# Mutating a nanobody against a Lachnospiraceae DNA-binding protein

The target is a DNA-binding protein from Lachnospiraceae, or possibly one domain of it.

Target sequence: MPQLSIDKYKDMKVINKKFLSQKEGAELYSMGIETFRTLANEANAVYKIGKKVLINAEVFEEYLESFRVWR

Starting nanobody, numbered sequentially along the chain: QVQLQESGGGLVQAGGSLRLSCAASGSTFRIAVMGWYRQAPGKEREQVAGITRNGVTRYADSVKGRFTISRDNDTVYLQMNSLKPEDTAVYYCAAAVRRSPGSRLFDDYWGQGTQVTVSS

Predicted starting complex, target first:
Amino acid sequence: MPQLSIDKYKDMKVINKKFLSQKEGAELYSMGIETFRTLANEANAVYKIGKKVLINAEVFEEYLESFRVWR
Amino acid sequence: QVQLQESGGGLVQAGGSLRLSCAASGSTFRIAVMGWYRQAPGKEREQVAGITRNGVTRYADSVKGRFTISRDNDTVYLQMNSLKPEDTAVYYCAAAVRRSPGSRLFDDYWGQGTQVTVSS
Repeated sequence: MPQLSIDKYKDMKVINKKFLSQKEGAELYSMGIETFRTLANEANAVYKIGKKVLINAEVFEEYLESFRVWR
Repeated sequence: QVQLQESGGGLVQAGGSLRLSCAASGSTFRIAVMGWYRQAPGKEREQVAGITRNGVTRYADSVKGRFTISRDNDTVYLQMNSLKPEDTAVYYCAAAVRRSPGSRLFDDYWGQGTQVTVSS
């Protein structure tokens, strides 16, 4: 299992990132990488710059709020 | 911070159309998503449609192809076509609002609801 302090530090760094890799986003938002890719594209949050794929976290999070179960 | 005022509900025959409106006021700059929810008697509240600040829309499967959500500034609309008796419910406008610019925390705001009744 990963060390708790290392995972906490890594998660805090990713939380502060404005743009995420696909792997970082899948980890941060607790989903499989294919699910994250699908949702990031649906959110219109994906940037492709040459071979790099980046996801705007703010835009993705706003899209994710549309899935919230409201009472 | 945010107040939501709904309008456009009413009684309509099956197959008819209605357009719901929801005007937001107050600290509307921080609204991340607005949407419509509905609750029929004896049923759980369900999401009908939502639209994000950047214009991405989502719909419940039961309304896809019949309902259209759109936004013009701080007003969100739900165009409801080909209405069925099963669409009878109280429709609520809702908004998720960031607590401050850049915050990952969202607060919920709700309208008071508007009745939609579809007669067969």

All structures and effects described here are predictions from models, and none has been checked by experiment.

## 1. What happens with T52->I in CDR2 and R98->K in CDR3?

The modelled interaction gets weaker, so the starting design remains the parent. Binder T52 rests against target Y63, and isoleucine adds contact with E62. Binder R98 lies against target E58 and E62, forming salt bridges with them and a hydrogen bond to the E58 backbone, whereas lysine keeps only the E58 salt bridge. Binder R58 also loses its packing against target S66. Lysine may be a poor substitute for arginine's broad, branched tip, but either mutation could be responsible.

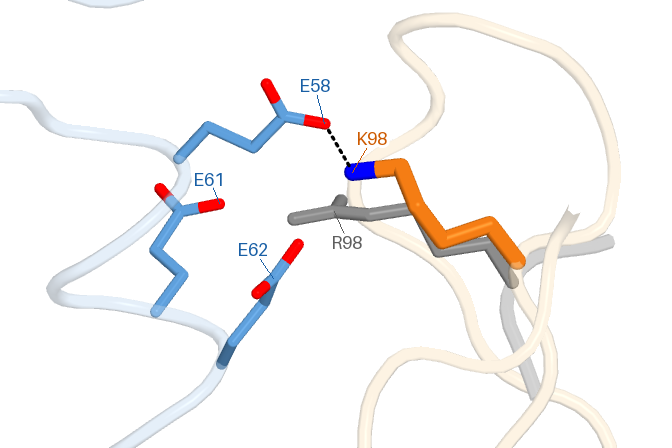
R98->K beside target E58, E61 and E62, with the old side chain in gray, the new one in orange and target residues in blue. Only one of the repeated predictions is pictured each time, with dashes for its possible hydrogen bonds; the discussion ignores those that don't recur across predictions.

## 2. How does CDR3 respond to F106->H and D108->S?

This pair is predicted to be harmful, and the parent stays. In the parent, binder F106 lies against target E65, while binder D108 pairs with target R68 and touches W70. The mutant cannot be placed reliably on the target, so its contacts are unknown. A more polar ring and the loss of a negative charge are both plausible causes.

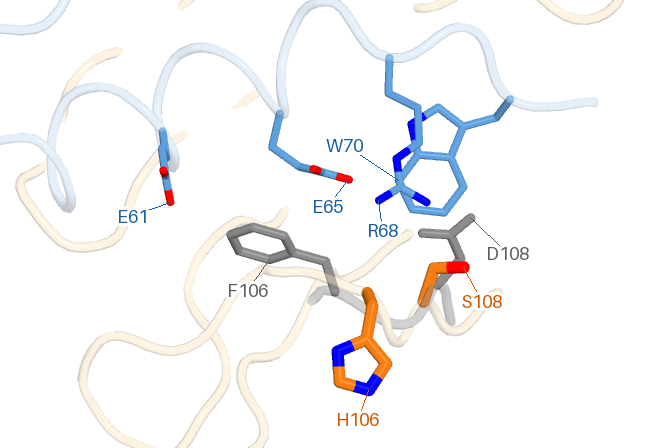
D108->S and F106->H, with target E61, E65, R68 and W70.

## 3. What does T52->R do in CDR2?

It makes the modelled interaction much weaker and is discarded. The parent's threonine sits against Y63 on a target helix, but with arginine there is no dependable bound structure. A long, charged side chain probably cannot fit where a short one lies so close to the helix.

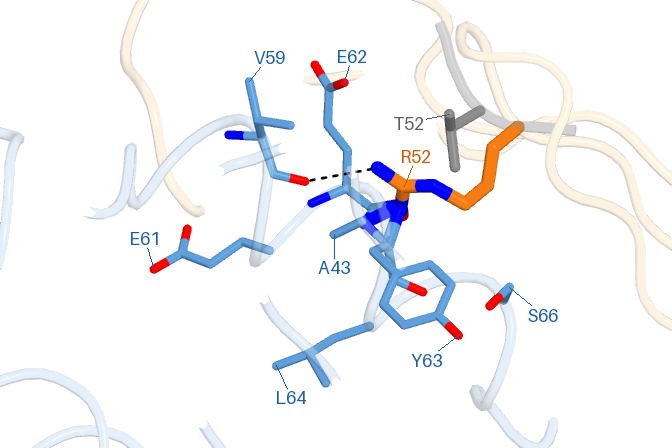
T52->R, with target residues including E62, Y63 and S66.

## 4. What follows from A95->K and R98->I in CDR3?

Predicted binding weakens, and neither mutation is kept. Binder A95 only grazes target W70, while binder R98 engages target E58 and E62. Isoleucine cannot form salt bridges, and lysine adds bulk and charge where there was only a methyl group. With the mutant's placement uncertain, we cannot tell which matters more.

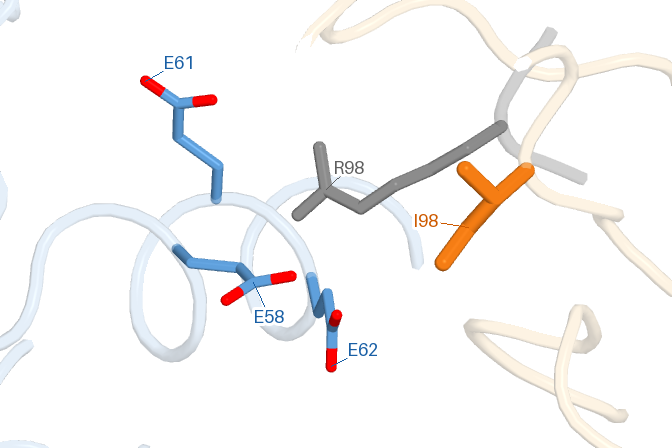
R98->I near target E58, E61 and E62.

## 5. How do R58->H in CDR2 and F106->L in CDR3 fare?

Together they are predicted to be very harmful, leaving the parent unchanged. Binder R58 stretches across target Y63, S66 and F67 and hydrogen-bonds to the S66 backbone. Histidine has less reach, and leucine removes the binder's aromatic ring from beside target E65. Either loss might contribute, but no trustworthy complex emerges to show how.

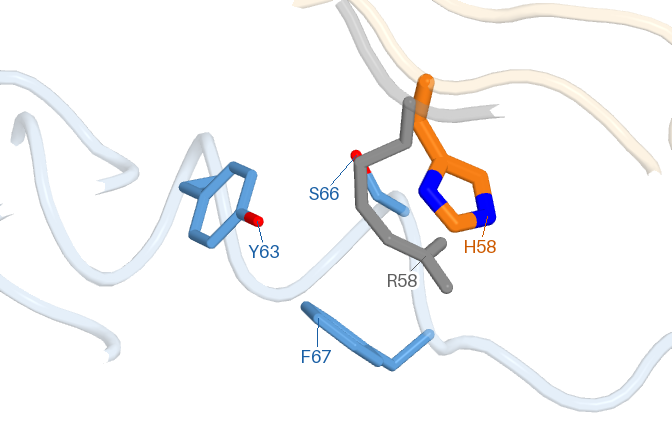
R58->H beside target Y63, S66 and F67.

## 6. What about T52->V in CDR2?

This mutation is predicted to be helpful, and the mutant becomes the parent. Binder V52 keeps threonine's contact with target Y63 and also packs against E62. Valine has nearly the same shape as threonine, with a methyl in place of the hydroxyl. The site therefore seems to favor a compact, nonpolar group against the tyrosine ring and the glutamate's carbon chain. Isoleucine reached the same residues in mutant 1, but its effect there is entangled with R98->K.

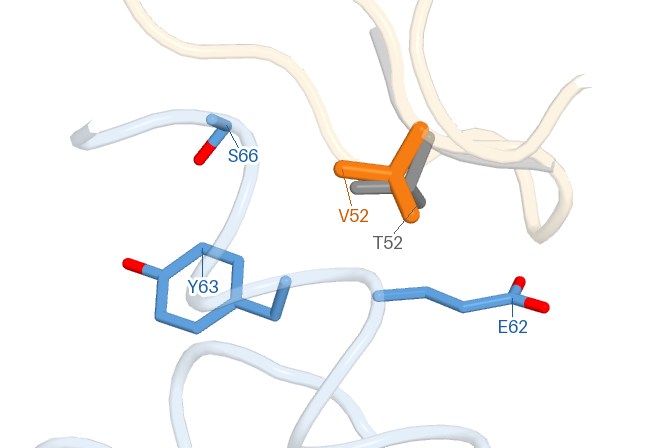
T52->V with target E62, Y63 and S66.

## 7. What is the effect of R104->N in CDR3?

The modelled interaction weakens, so R104 stays. This binder arginine packs against target I15 and E61, hydrogen-bonds to the I15 backbone and forms a salt bridge with E61. Asparagine merely brushes E61, and a new contact between binder R45 and target R71 does not compensate. Position 104 appears to need length and positive charge to span these two parts of the target.

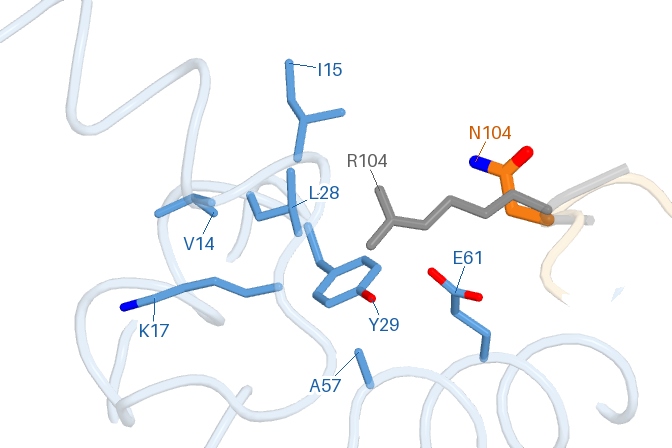
R104->N, with target residues including I15, L28 and E61.

## 8. What comes of A94->Y at the base of CDR3?

It is predicted to be harmless but brings no clear gain, and it is not carried forward. Binder A94 has no consistent contact with the target, and tyrosine only just reaches target W70. Elsewhere, binder R53 gains a salt bridge with target E58, while binder R98 stops packing against that glutamate. The added ring probably touches too little to matter.

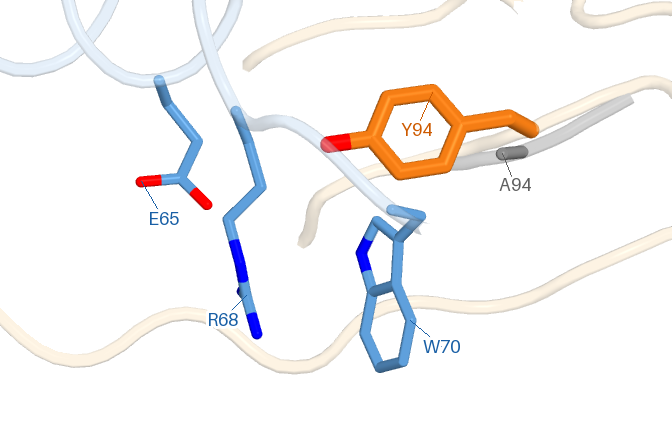
A94->Y with target E65, R68 and W70.

## 9. What do A96->S and D108->M do in CDR3?

The modelled interaction gets stronger, and both mutations enter the parent. Binder S96 keeps alanine's packing against target E65 and adds a hydrogen bond to it, as suits a small hydroxyl-bearing side chain beside a carboxylate. Binder M108 gives up aspartate's salt bridge with target R68 and its contact with W70, and lies along R68 instead. Binder R98 also loses its hydrogen bond to the target E58 backbone. The gain belongs to the pair, though it shows that the design can do without the R68 salt bridge.

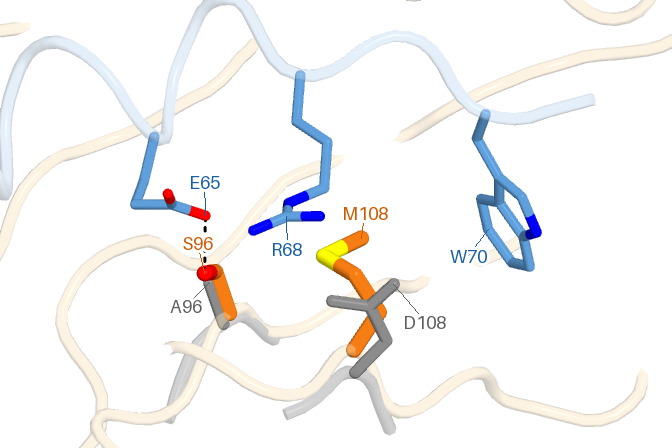
D108->M and A96->S with target E65, R68 and W70.

## 10. How does the new parent take V52->R in CDR2?

Predicted binding falls sharply, and valine is retained. Binder V52 fits against target E62 and Y63, whereas the arginine mutant has no reliable placement. One might expect E62 to welcome a positive charge, but this result echoes mutant 3 and suggests that space is the stricter constraint.

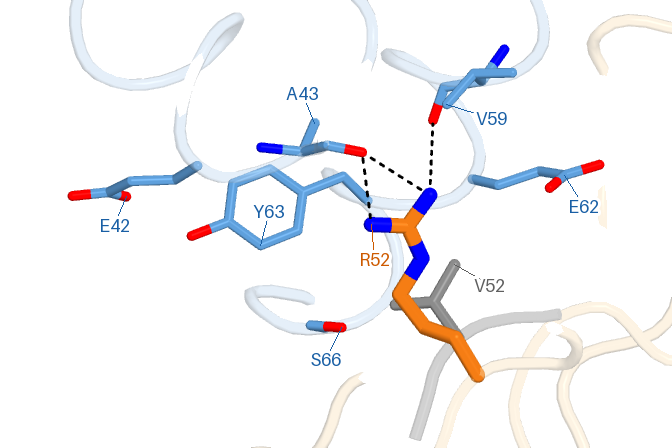
V52->R, with target residues including E62, Y63 and S66.

## 11. What happens when CDR2 receives V52->N and R53->K?

The pair is predicted to be very harmful and is dropped. Asparagine puts a polar amide where binder V52 meets target E62 and Y63. Lysine preserves the charge of binder R53, which pairs with target E62, but changes its geometry. The bound structure is too uncertain to interpret, so a nonpolar preference at 52 fits this result without being proved by it.

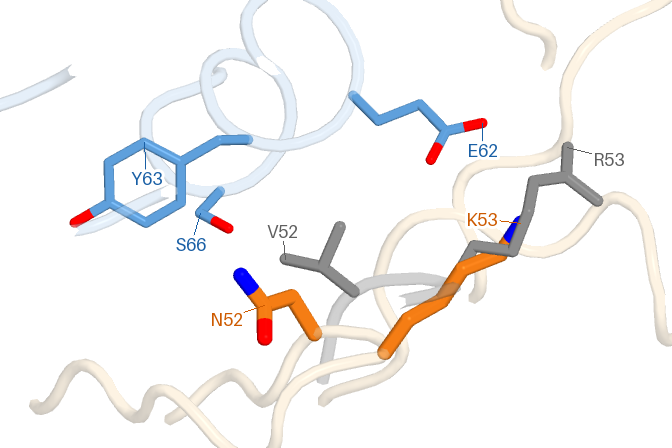
V52->N and R53->K with target E62, Y63 and S66.

## 12. What do we get from L105->S and F106->L in CDR3?

We get a weaker modelled interaction, and the parent stands. Binder position 105 makes no lasting target contact with either side chain. In this parent, F106 covers target E62 and E65; leucine keeps E65 and gains a hydrogen bond from its backbone to R68, but loses E62. Binder M108 also comes away from target R68. Reduced packing is a likely cause, although serine could affect the loop's shape.

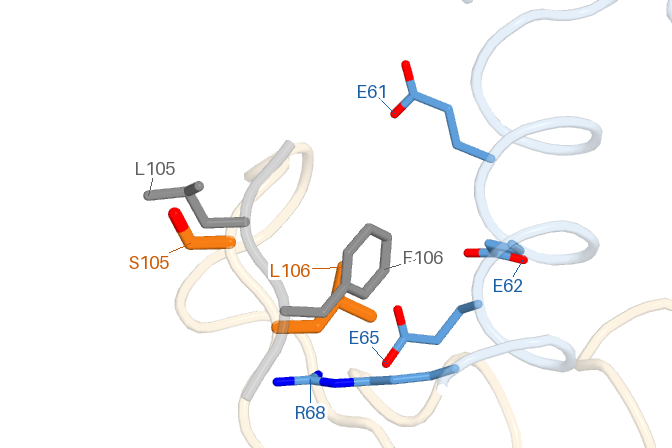
F106->L and L105->S with target E61, E62, E65 and R68.

## 13. How does R58->Y in CDR2 turn out?

The modelled interaction becomes far weaker, so arginine remains. Tyrosine touches only target S66, giving up binder R58's packing against Y63 and F67 and its hydrogen bond to the S66 backbone. Binder V33 loses contact with target S66 too. An aromatic residue might seem suited to this aromatic patch, but arginine's flexible chain and hydrogen-bonding tip appear to fit it better, consistent with mutant 5.

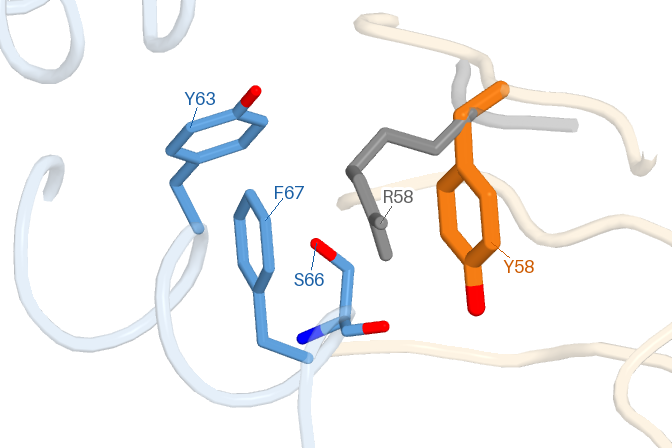
R58->Y beside target Y63, S66 and F67.

## 14. What is the result of A94->G and R98->E in CDR3?

Predicted binding is about the same, and the parent is kept. Binder position 94 stays clear of the target. Binder E98 loses arginine's packing and salt bridges with target E58 and E62 and puts a negative charge near E58, which ought to be unfavorable. However, binder R30 now pairs with target E58, and the backbone of binder F106 hydrogen-bonds to target R68. These contacts may compensate. R98 thus looks replaceable in this setting, which cautions against blaming it alone for mutants 1 and 4.

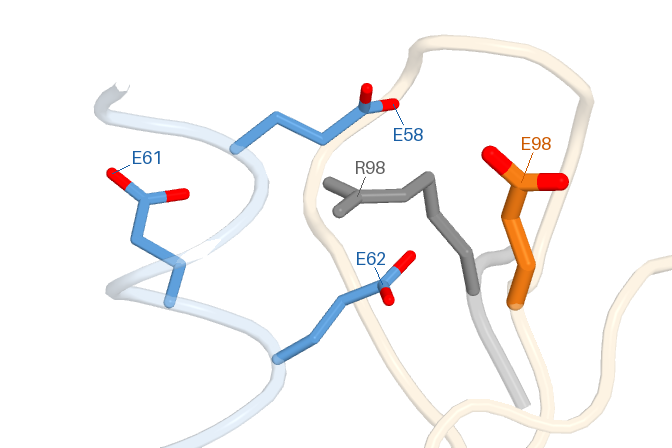
R98->E near target E58, E61 and E62.

## 15. How do V33->A in CDR1 and S96->V in CDR3 play out?

They are predicted to do considerable harm, and neither is adopted. Binder V33 packs against target E65 and S66, but alanine only skims E62. Valine at binder position 96 still touches target E65 but cannot make serine's hydrogen bond. Binder F106 loses target E62 and binder M108 loses target R68, although binder V56 gains contact with target A43. The pair seems to loosen the fit along the target helix, with each mutation's share unknown.

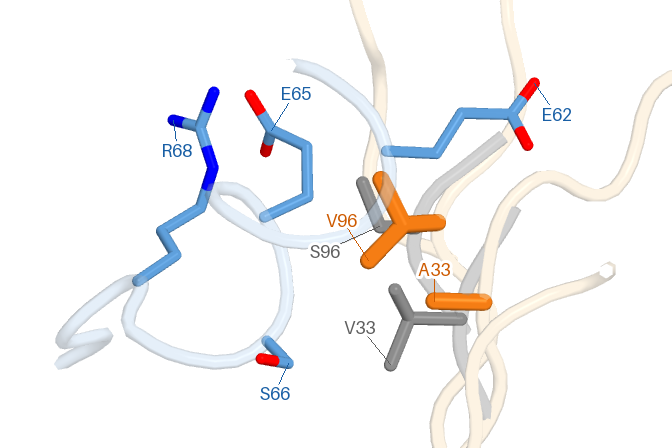
S96->V and V33->A with target E62, E65, S66 and R68.

## 16. What does A95->V in CDR3 bring?

Predicted binding strengthens, making this mutant the parent. Neither alanine nor valine at binder position 95 holds a steady contact with the target, so the effect looks indirect. Binder R98 trades its packing on target E58 and its salt bridges with E58 and E62 for a salt bridge with E61 and a hydrogen bond to the E58 backbone. Binder R30 pairs with target E58. Valine may support a better CDR3 conformation, but the contacts do not establish why.

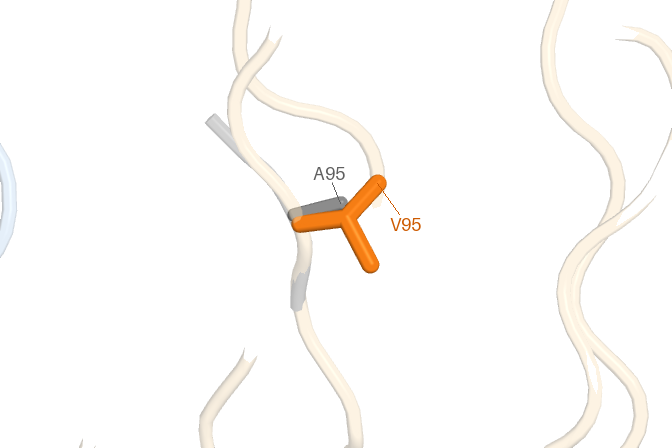
A95->V, with no target residue close enough to be drawn.

## 17. What changes with V33->H in CDR1 and N54->W in CDR2?

The modelled interaction gets much weaker, and both are set aside. Binder H33 still touches target E65 and S66. Binder W54 retains asparagine's hydrogen bond to the target A43 backbone and adds packing against V59 and E62, while binder R30 and R98 gain salt bridges with E62. Against this, binder V52 loses target E62 and binder R104 loses target L28. The contacts do not readily explain so large a drop, though the bulkier rings may strain the fit.

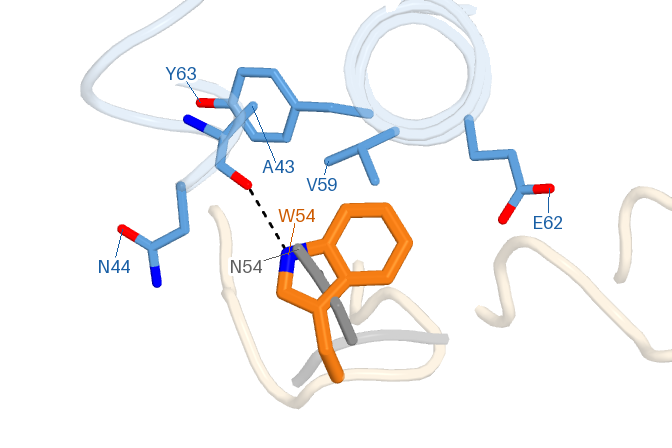
N54->W with target A43, N44, V59, E62 and Y63.

## 18. What does F106->L in CDR3 do on its own?

It is predicted to be harmful, so phenylalanine stays. Binder F106 now spreads over target E61, E62 and E65, while leucine packs only against E65; the backbone hydrogen bond to target R68 survives. Binder R98 returns to salt bridges with target E58 and E62, losing its links to E61 and the E58 backbone, and binder R30 lets go of E58. The broad ring probably covers the glutamates' carbon chains better than leucine can, in line with mutants 5 and 12.

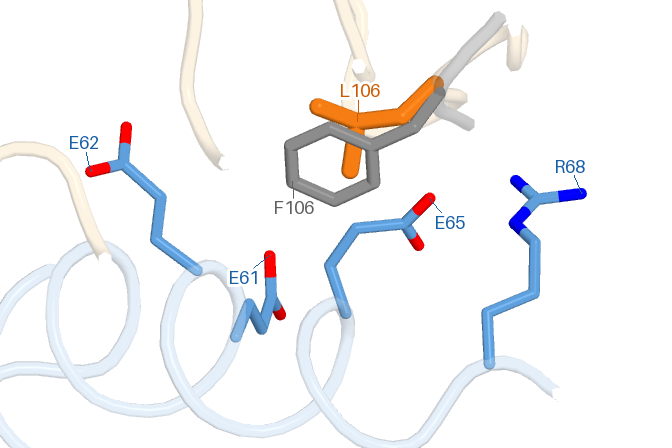
F106->L with target E61, E62, E65 and R68.

## What does this target want from a binder?

The best design is mutant 16, which carries T52->V, A95->V, A96->S and D108->M. It is predicted to bind far more strongly than the starting nanobody, and its interface is modelled with confidence.

Final sequence: QVQLQESGGGLVQAGGSLRLSCAASGSTFRIAVMGWYRQAPGKEREQVAGIVRNGVTRYADSVKGRFTISRDNDTVYLQMNSLKPEDTAVYYCAVSVRRSPGSRLFDMYWGQGTQVTVSS

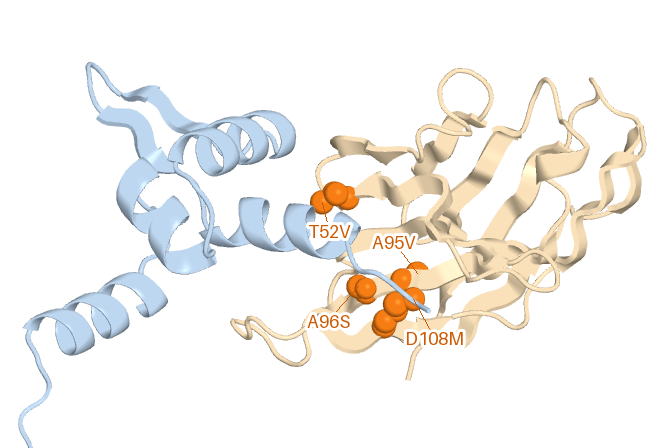
The whole final complex, with the target in pale blue, the binder in pale orange and side chains that differ from the start as orange spheres.

The predictions favor a binder that combines close packing with charge pairing along the target helix from E58 to F67. Compact, nonpolar binder V52 fits against target E62 and Y63, and aromatic F106 covers target E61, E62 and E65. Long arginines are favored at binder position 58, against target Y63, F67 and the S66 backbone, and at 104, between target I15, L28 and E61. Binder R30, R53 and R98 also meet the acidic helix, though R98 appears more negotiable.

Binder V33 packs against target E65 and S66, and small, polar S96 hydrogen-bonds to E65. Toward the target's tail, binder M108 lies against R68 and W70, while framework Y37, R45, Y92 and W110 surround W70 and framework E44 pairs with target R71. Support for V33, S96 and M108 comes only from paired mutations. Valine is favored at binder position 95, apparently for an indirect reason.

The predictions argue against arginine at binder position 52, tyrosine at 58, asparagine at 104 and leucine at 106. They also caution against adding bulk at 33 and 54 together, even when it creates new contacts.